The binder covers a helical face of an Hpt domain-containing protein from Jannaschia, where exposed hydrophobic side chains lie among charged and polar ones. Two binder helices and their connecting loop meet this surface.

Target sequence: MIDTDRLAELESEIGAEDLGFIIAIYLEEADEMLARIDAGLSDEDHARALHFLRSGALNIGLRGVARASAELENSRDVSVPEETARLRTLLEESRVRLGTLLDAA

Starting binder: SLYEEAMRRLRATFERWKGRLRTEEDLAALARELLGVAIAYVYEALPFGPEGVTEEEYEEEREIHELILRIVKEGRAEMKRRAAQ

Predicted starting complex, target first:
């Protein structure tokens, strides 16, 4: 779910306060991107949306979101509502887990 | 290159905000603008297709995100200095 080694690296570089701040902004942007997918995107823009979600998630250590985004980027065998529900669940689980990890630090 | 343009836009964005960072809302607006540059880079620069991104493209994306993190840190420091005056 969460890449704790990556989070520790980032925390040492920018501090816990700024790490938490930028994670919250990413999660907001991710929610907006999922809303765009729900509203409908061309095949090209849809793939780019999933790529952005994967790339940002990898950068801040959201391993579960990154894996799901990569899987969906390579094969979209599920419906759009099913896709976005899966990603929203992972984002919410990540948000809860991050709150616990960052507060414990 | 599109990568170099993205990096330039990130720095230019911070320069526009530098004297205006007073509140958490200002810092959040800066961060959203910076992520917008990253979104534009991905949308414009990376090929559509099932093969994904090359290792070089991945590293460039990582550098863009790392610069965003450093700018947010610098922006908060600027905000705190202004609040202390």
């Amino acid at each position: 779910m969460i890449d704790t080694d990556r989070l520790a690296e980032l925390e040492s570089e920018i501090g816990a306060e700024d790490l938490g701040f930028i994670i919250a902004i990413y999660l907001e942007e991710a929610d907006e991107m999922l809303a765009r997918i729900d509203a409908g995107l061309s095949d090209e823009d849809h793939a780019r949306a999933l790529h952005f979600l994967r790339s940002g998630a990898l950068n801040i250590g959201l391993r579960g979101v990154a894996r799901a985004s990569a899987e969906l980027e390579n094969s979209r065998d599920v419906s759009v509502p099913e896709e976005t529900a899966r990603l929203r669940t992972l984002l919410e689980e990540s948000r809860v887990r991050l709150g616990t990890l960052l507060d414990a630090a | 290159s599109l990568y170099e343009e993205a990096m330039r836009r990130l720095r230019a964005t911070f320069e526009r905000w530098k004297g205006r960072l007073r509140t958490e809302e200002d810092l959040a607006a800066l961060a959203r603008e910076l992520l917008g540059v990253a979104i534009a880079y991905v949308y414009e620069a990376l090929p559509f297709g099932p093969e994904g991104v090359t290792e070089e493209e991945y590293e460039e994306e990582r550098e863009i995100h790392e610069l965003i993190l450093r700018i947010v840190k610098e922006g908060r420091a600027e905000m705190k200095r202004r609040a202390a005056q």

All structures and binding effects here, however plausible, are computed rather than measured. Every swap is in the binder, and each variant is built on and compared with the reference, the best design so far.

Is the Arg62 to Tyr variant predicted to bind the target more strongly?

Result: No, it appears comparable. On helix 3, Arg62 sits near the like charge of target Arg6. Tyrosine replaces this with a hydrogen bond, but binder Tyr58 loses its packing on target Leu58, perhaps offsetting the gain.

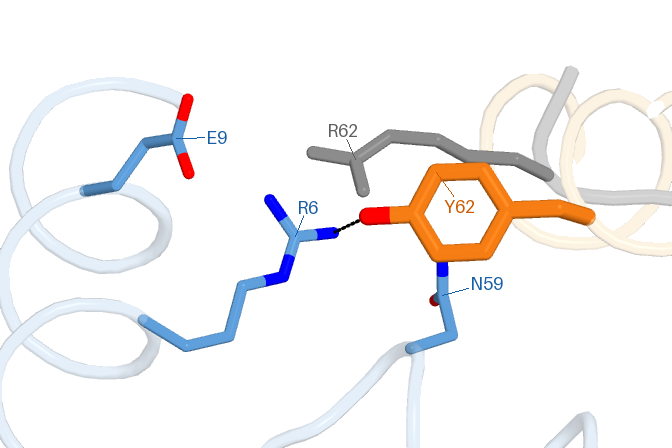
Arg62 to Tyr near target Arg6, Glu9 and Asn59, with the old side chain gray, the new one orange and target residues blue. Dashes in these pictures mark polar contacts in a single prediction; the text follows the consensus of the predictions, so the two can differ.

True or false: Phe48 to Thr with Glu61 to Arg strengthens predicted binding?

Result: False; predicted binding gets weaker. In the reference, loop residue Phe48 rests on target Glu44 and Ala47, while Glu61 on helix 3 hydrogen-bonds to target Ser55. The variant cannot be placed reliably, so its contacts are unknown.

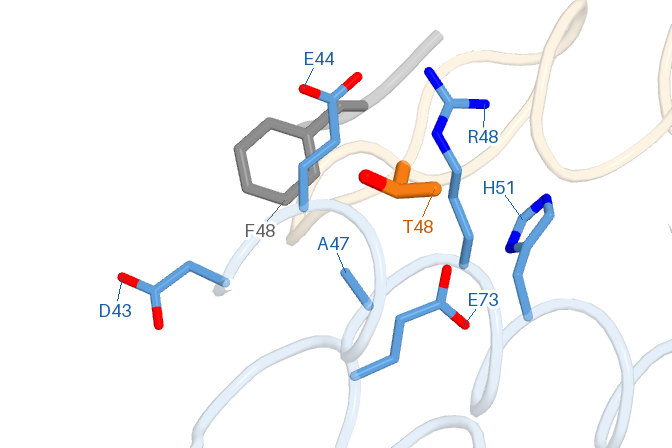
Phe48 to Thr near target Glu44, Ala47 and Arg48.

Is Pro50 to Arg harmful or helpful?

Result: Neither, by prediction. The loop proline only grazes target Asn74, and arginine finds no lasting partner, so little is at stake in this pose.

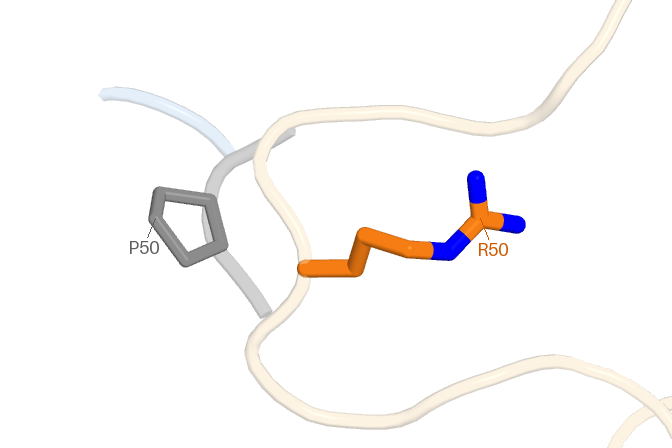
Pro50 to Arg, with the old binder overlaid on the new pose and no target residue close enough to draw.

Does Glu61 to Arg alone improve, impair or maintain predicted binding?

Result: It likely impairs it, and the pose is again uncertain. This swap therefore suffices for a setback. Arginine is longer, positive and unable to accept a hydrogen bond from target Ser55 as glutamate can.

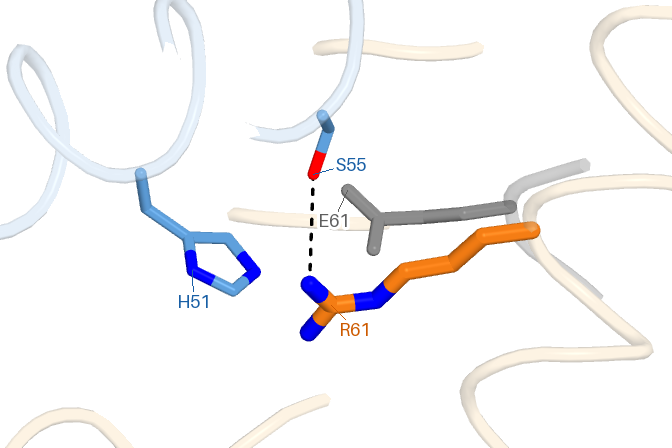
Glu61 to Arg near target His51 and Ser55.

Is it true, as a colleague thinks, that the Glu24 to Arg variant binds more poorly in the model?

Result: No, predicted binding is comparable. Position 24, on helix 2, trades an uneasy proximity to target Glu17 for packing on target Phe21. Binder Ala28 loses contact with that same ring, which may cancel the benefit.

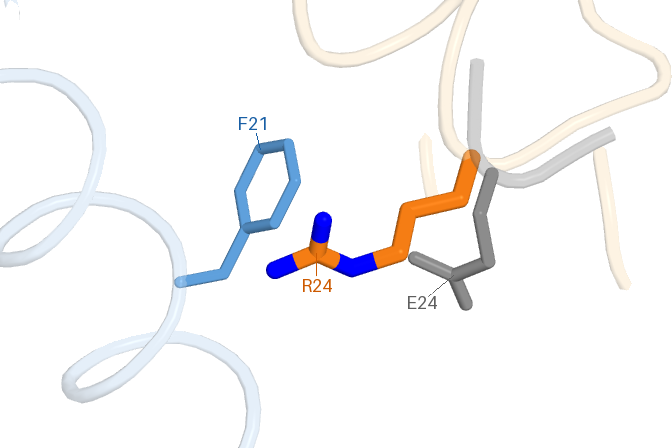
Glu24 to Arg beside target Phe21.

Is the variant with Arg32 to Lys and Lys80 to Ser predicted to bind more strongly?

Result: No, it appears comparable. Lys32 on helix 2 preserves the salt bridge to target Glu28 and adds packing on target Ile25. Ser80 on helix 3 gives up a salt bridge to target Glu17. The starting design remains the reference.

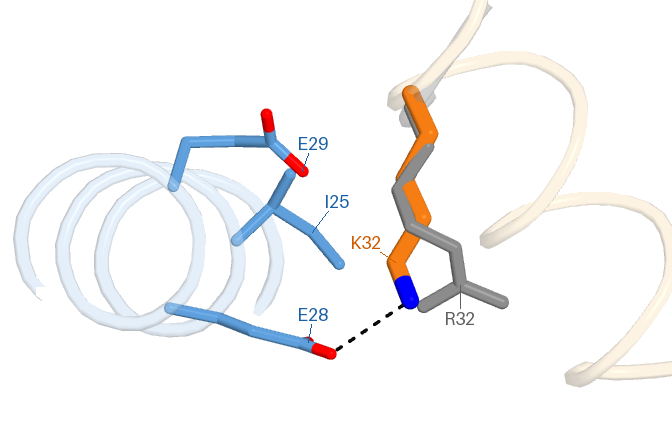
Arg32 to Lys near target Ile25, Glu28 and Glu29.

True or false: Phe48 to Pro with Arg62 to Asn strengthens predicted binding?

Result: True, predicted binding improves, and this variant becomes the reference. Pro48 still touches target Glu44, while neutral Asn62 removes the like-charge pairing with target Arg6. Binder Tyr43 and Leu46 gain backbone hydrogen bonds with target Asp45 and Arg48 respectively, and binder Pro50 now meets target Glu73. Proline may settle the loop, but neither swap can be credited separately.

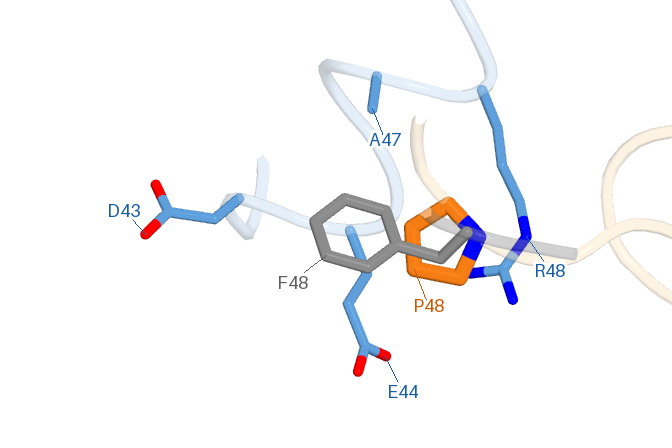
Phe48 to Pro near target Glu44, Ala47 and Arg48.

Is Tyr43 to Asp with Ile68 to Met harmful or helpful?

Result: Very harmful, by prediction. Tyr43, late in helix 2, lies against target Asp45 and Arg48 and hydrogen-bonds to both. Aspartate keeps only packing on Arg48, and helix 2 also loses contacts with target Ile25 and Met33. Position 68 on helix 3 is marginal either way, so replacing the ring with a small acid is the likelier cause, though unproven.

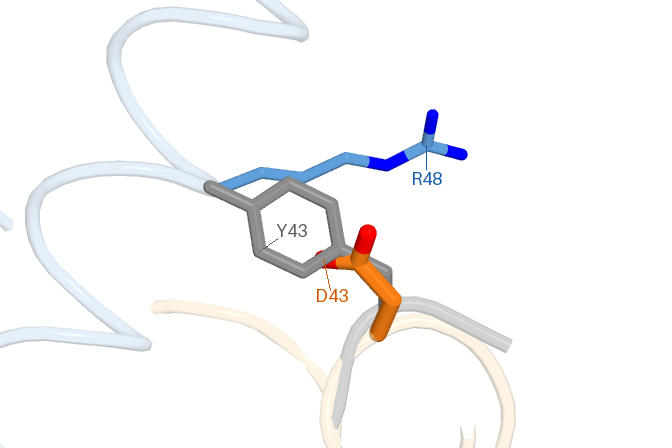
Tyr43 to Asp beside target Arg48, with the old binder overlaid on the new pose.

Does Pro50 to Asn with Val72 to Phe improve, impair or maintain predicted binding?

Result: It likely maintains it. Asn50 hydrogen-bonds to target His51 and Glu73, and Phe72 on helix 3 reaches beyond target Phe21 to Asp18 and Ile22. Meanwhile, binder Glu66 and Lys73 lose contacts with target Asn59 and Ile14. Extra local contacts need not mean a better design.

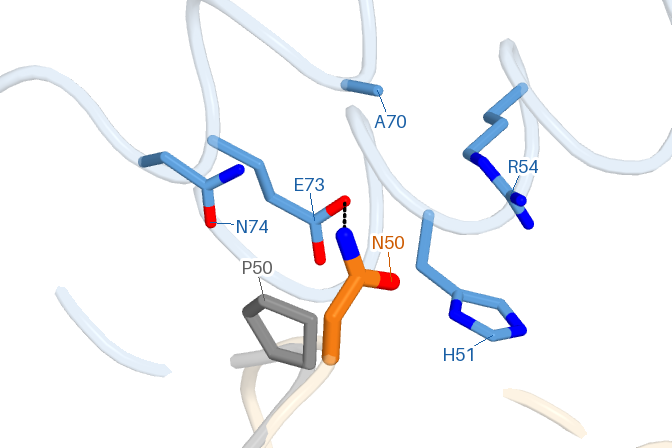
Pro50 to Asn near target His51, Glu73 and Asn74.

Is a colleague right that Leu35 to Phe with Glu61 to Arg binds more poorly in the model?

Result: Yes, predicted binding is weaker. On helix 2, Phe35 keeps target Ile25 and exchanges Glu29 for Ile22. Arg61 only brushes target Ser55, whereas glutamate hydrogen-bonds to both Ser55 and His51. Since Arg61 alone already hurts, the effect of Phe35 stays unclear.

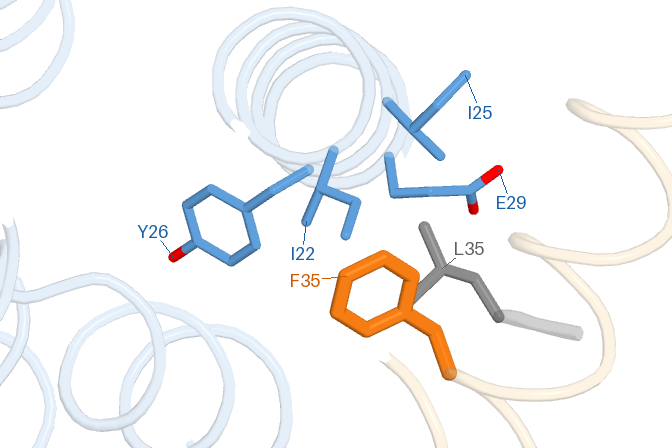
Leu35 to Phe among target Ile22, Ile25, Tyr26 and Glu29.

Is the variant with Glu24 to Met and Glu61 to Asp predicted to bind more strongly?

Result: No, it appears to bind more weakly. Met24 leans on target Phe21. Asp61 keeps the hydrogen bond to target Ser55 but loses His51. The shorter acid may lack the necessary reach, although the swaps are not separated.

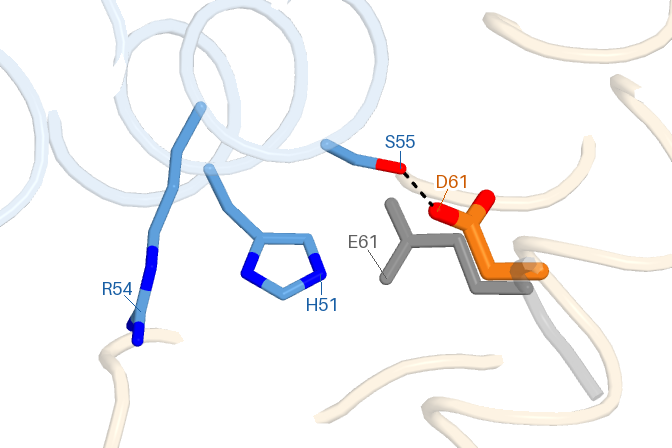
Glu61 to Asp near target His51, Arg54 and Ser55.

True or false: Arg32 to Lys with Glu66 to Asp strengthens predicted binding?

Result: True, predicted binding improves, and both swaps enter the reference. Lys32 keeps arginine's contacts with target Ile25 and Glu28. On helix 3, Asp66 retains target Arg6 and Asn59 as partners without crowding the negative target Glu13, and binder Asn62 gains a hydrogen bond to Asn59. Less repulsion is a plausible explanation, but Asp66 is never tested alone.

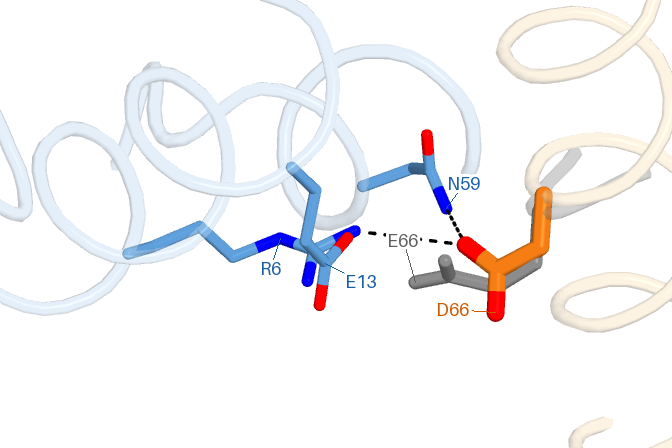
Glu66 to Asp near target Arg6, Glu13 and Asn59.

Is Pro48 to Gln with Arg76 to His harmful or helpful?

Result: Strongly harmful, by prediction. Arg76 on helix 3 forms salt bridges with target Glu17 and Asp18. Histidine, shorter and mostly neutral, loses both, though it hydrogen-bonds to Asp18. Gln48 also gives up proline's contact with target Arg48. Either loss could contribute.

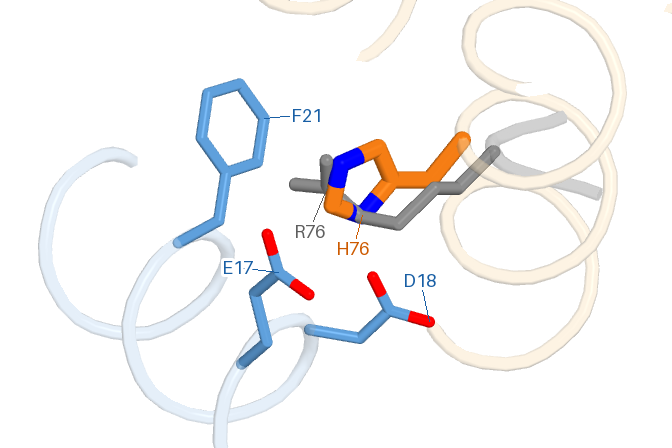
Arg76 to His near target Glu17, Asp18 and Phe21.

Does Ala31 to Asp improve, impair or maintain predicted binding?

Result: It likely impairs it severely. Ala31 on helix 2 sits against target Ile25. Aspartate still touches that residue, but binder Leu35 no longer does, and binder Val42 loses target His51. A charge pressed against a hydrophobic surface probably disturbs the helix's fit.

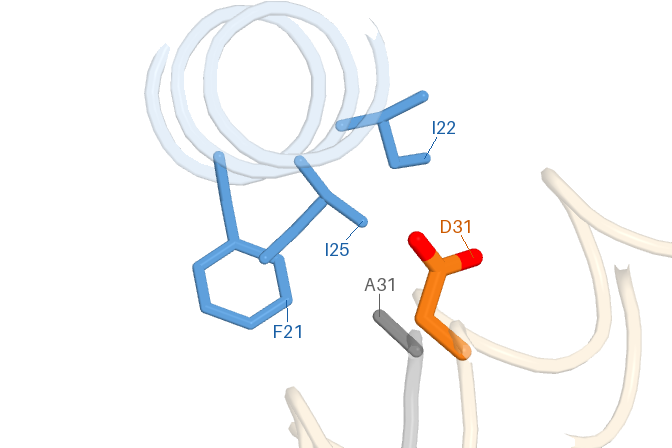
Ala31 to Asp near target Phe21, Ile22 and Ile25.

Is a colleague right that the Pro50 to Gln variant binds more poorly in the model?

Result: Yes, predicted binding is weaker. Proline now rests on target Glu73 and Asn74, whereas glutamine makes no consistent contact. Unlike in the earlier arginine variant, there is real packing to lose here, which may explain the difference.

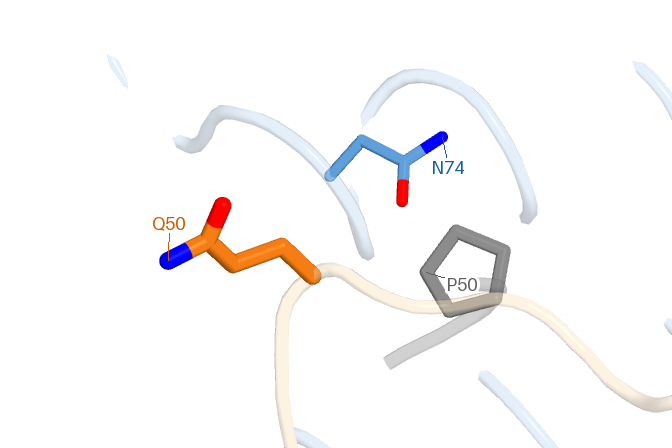
Pro50 to Gln near target Asn74, with the old binder overlaid on the new pose.

Is the Tyr43 to Phe variant predicted to bind more strongly?

Result: Yes, it appears to bind much more strongly, and becomes the reference. Removing the hydroxyl costs a hydrogen bond to the backbone of target Asp45, but the ring adds target Met33 and Ala49 to its packing on Asp45 and Arg48. Binder Leu35 gains target Tyr26 and Phe52, and binder His65 hydrogen-bonds to Tyr26. A better-seated nonpolar ring seems to outweigh the lost polar contacts, including binder Asp66's salt bridge to target Arg6.

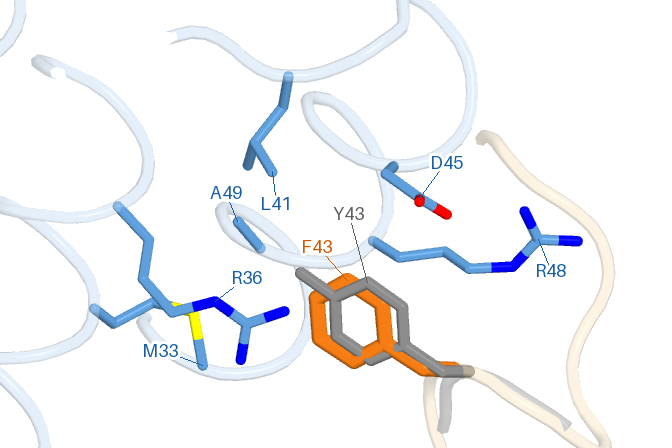
Tyr43 to Phe among target Met33, Asp45, Arg48 and Ala49.

This last variant is the best overall, with a confidently modelled interface and far stronger predicted binding than the start. It carries Arg32 to Lys, Tyr43 to Phe, Phe48 to Pro, Arg62 to Asn and Glu66 to Asp.

Final binder: SLYEEAMRRLRATFERWKGRLRTEEDLAALAKELLGVAIAYVFEALPPGPEGVTEEEYEEENEIHDLILRIVKEGRAEMKRRAAQ

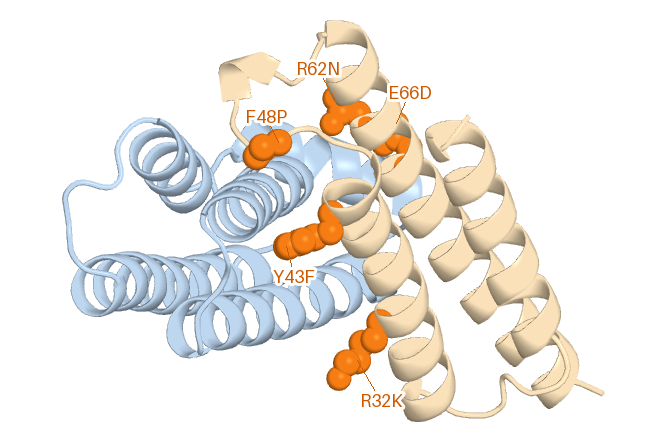
The final complex, with the target pale blue, the binder pale orange and side chains that differ from the start as orange spheres.

For this target, the predictions favor a hydrophobic helix 2 face: small Ala31 against target Ile25, Leu35 and Ile39 over target Phe52, and especially Phe43 beside target Met33 and Ala49. In the loop they favor Pro50 and, less certainly, Pro48. On helix 3 they favor full-length Glu61 for target His51 and Ser55, and probably positive Arg76 for target Glu17 and Asp18. Neutral Asn62 and short Asp66 may help by avoiding like charges, though the evidence comes from paired swaps. The clearest things to avoid are aspartate at binder position 31, arginine at 61 and glutamine at 50, with aspartate at 43 or 61 and histidine at 76 also suspect.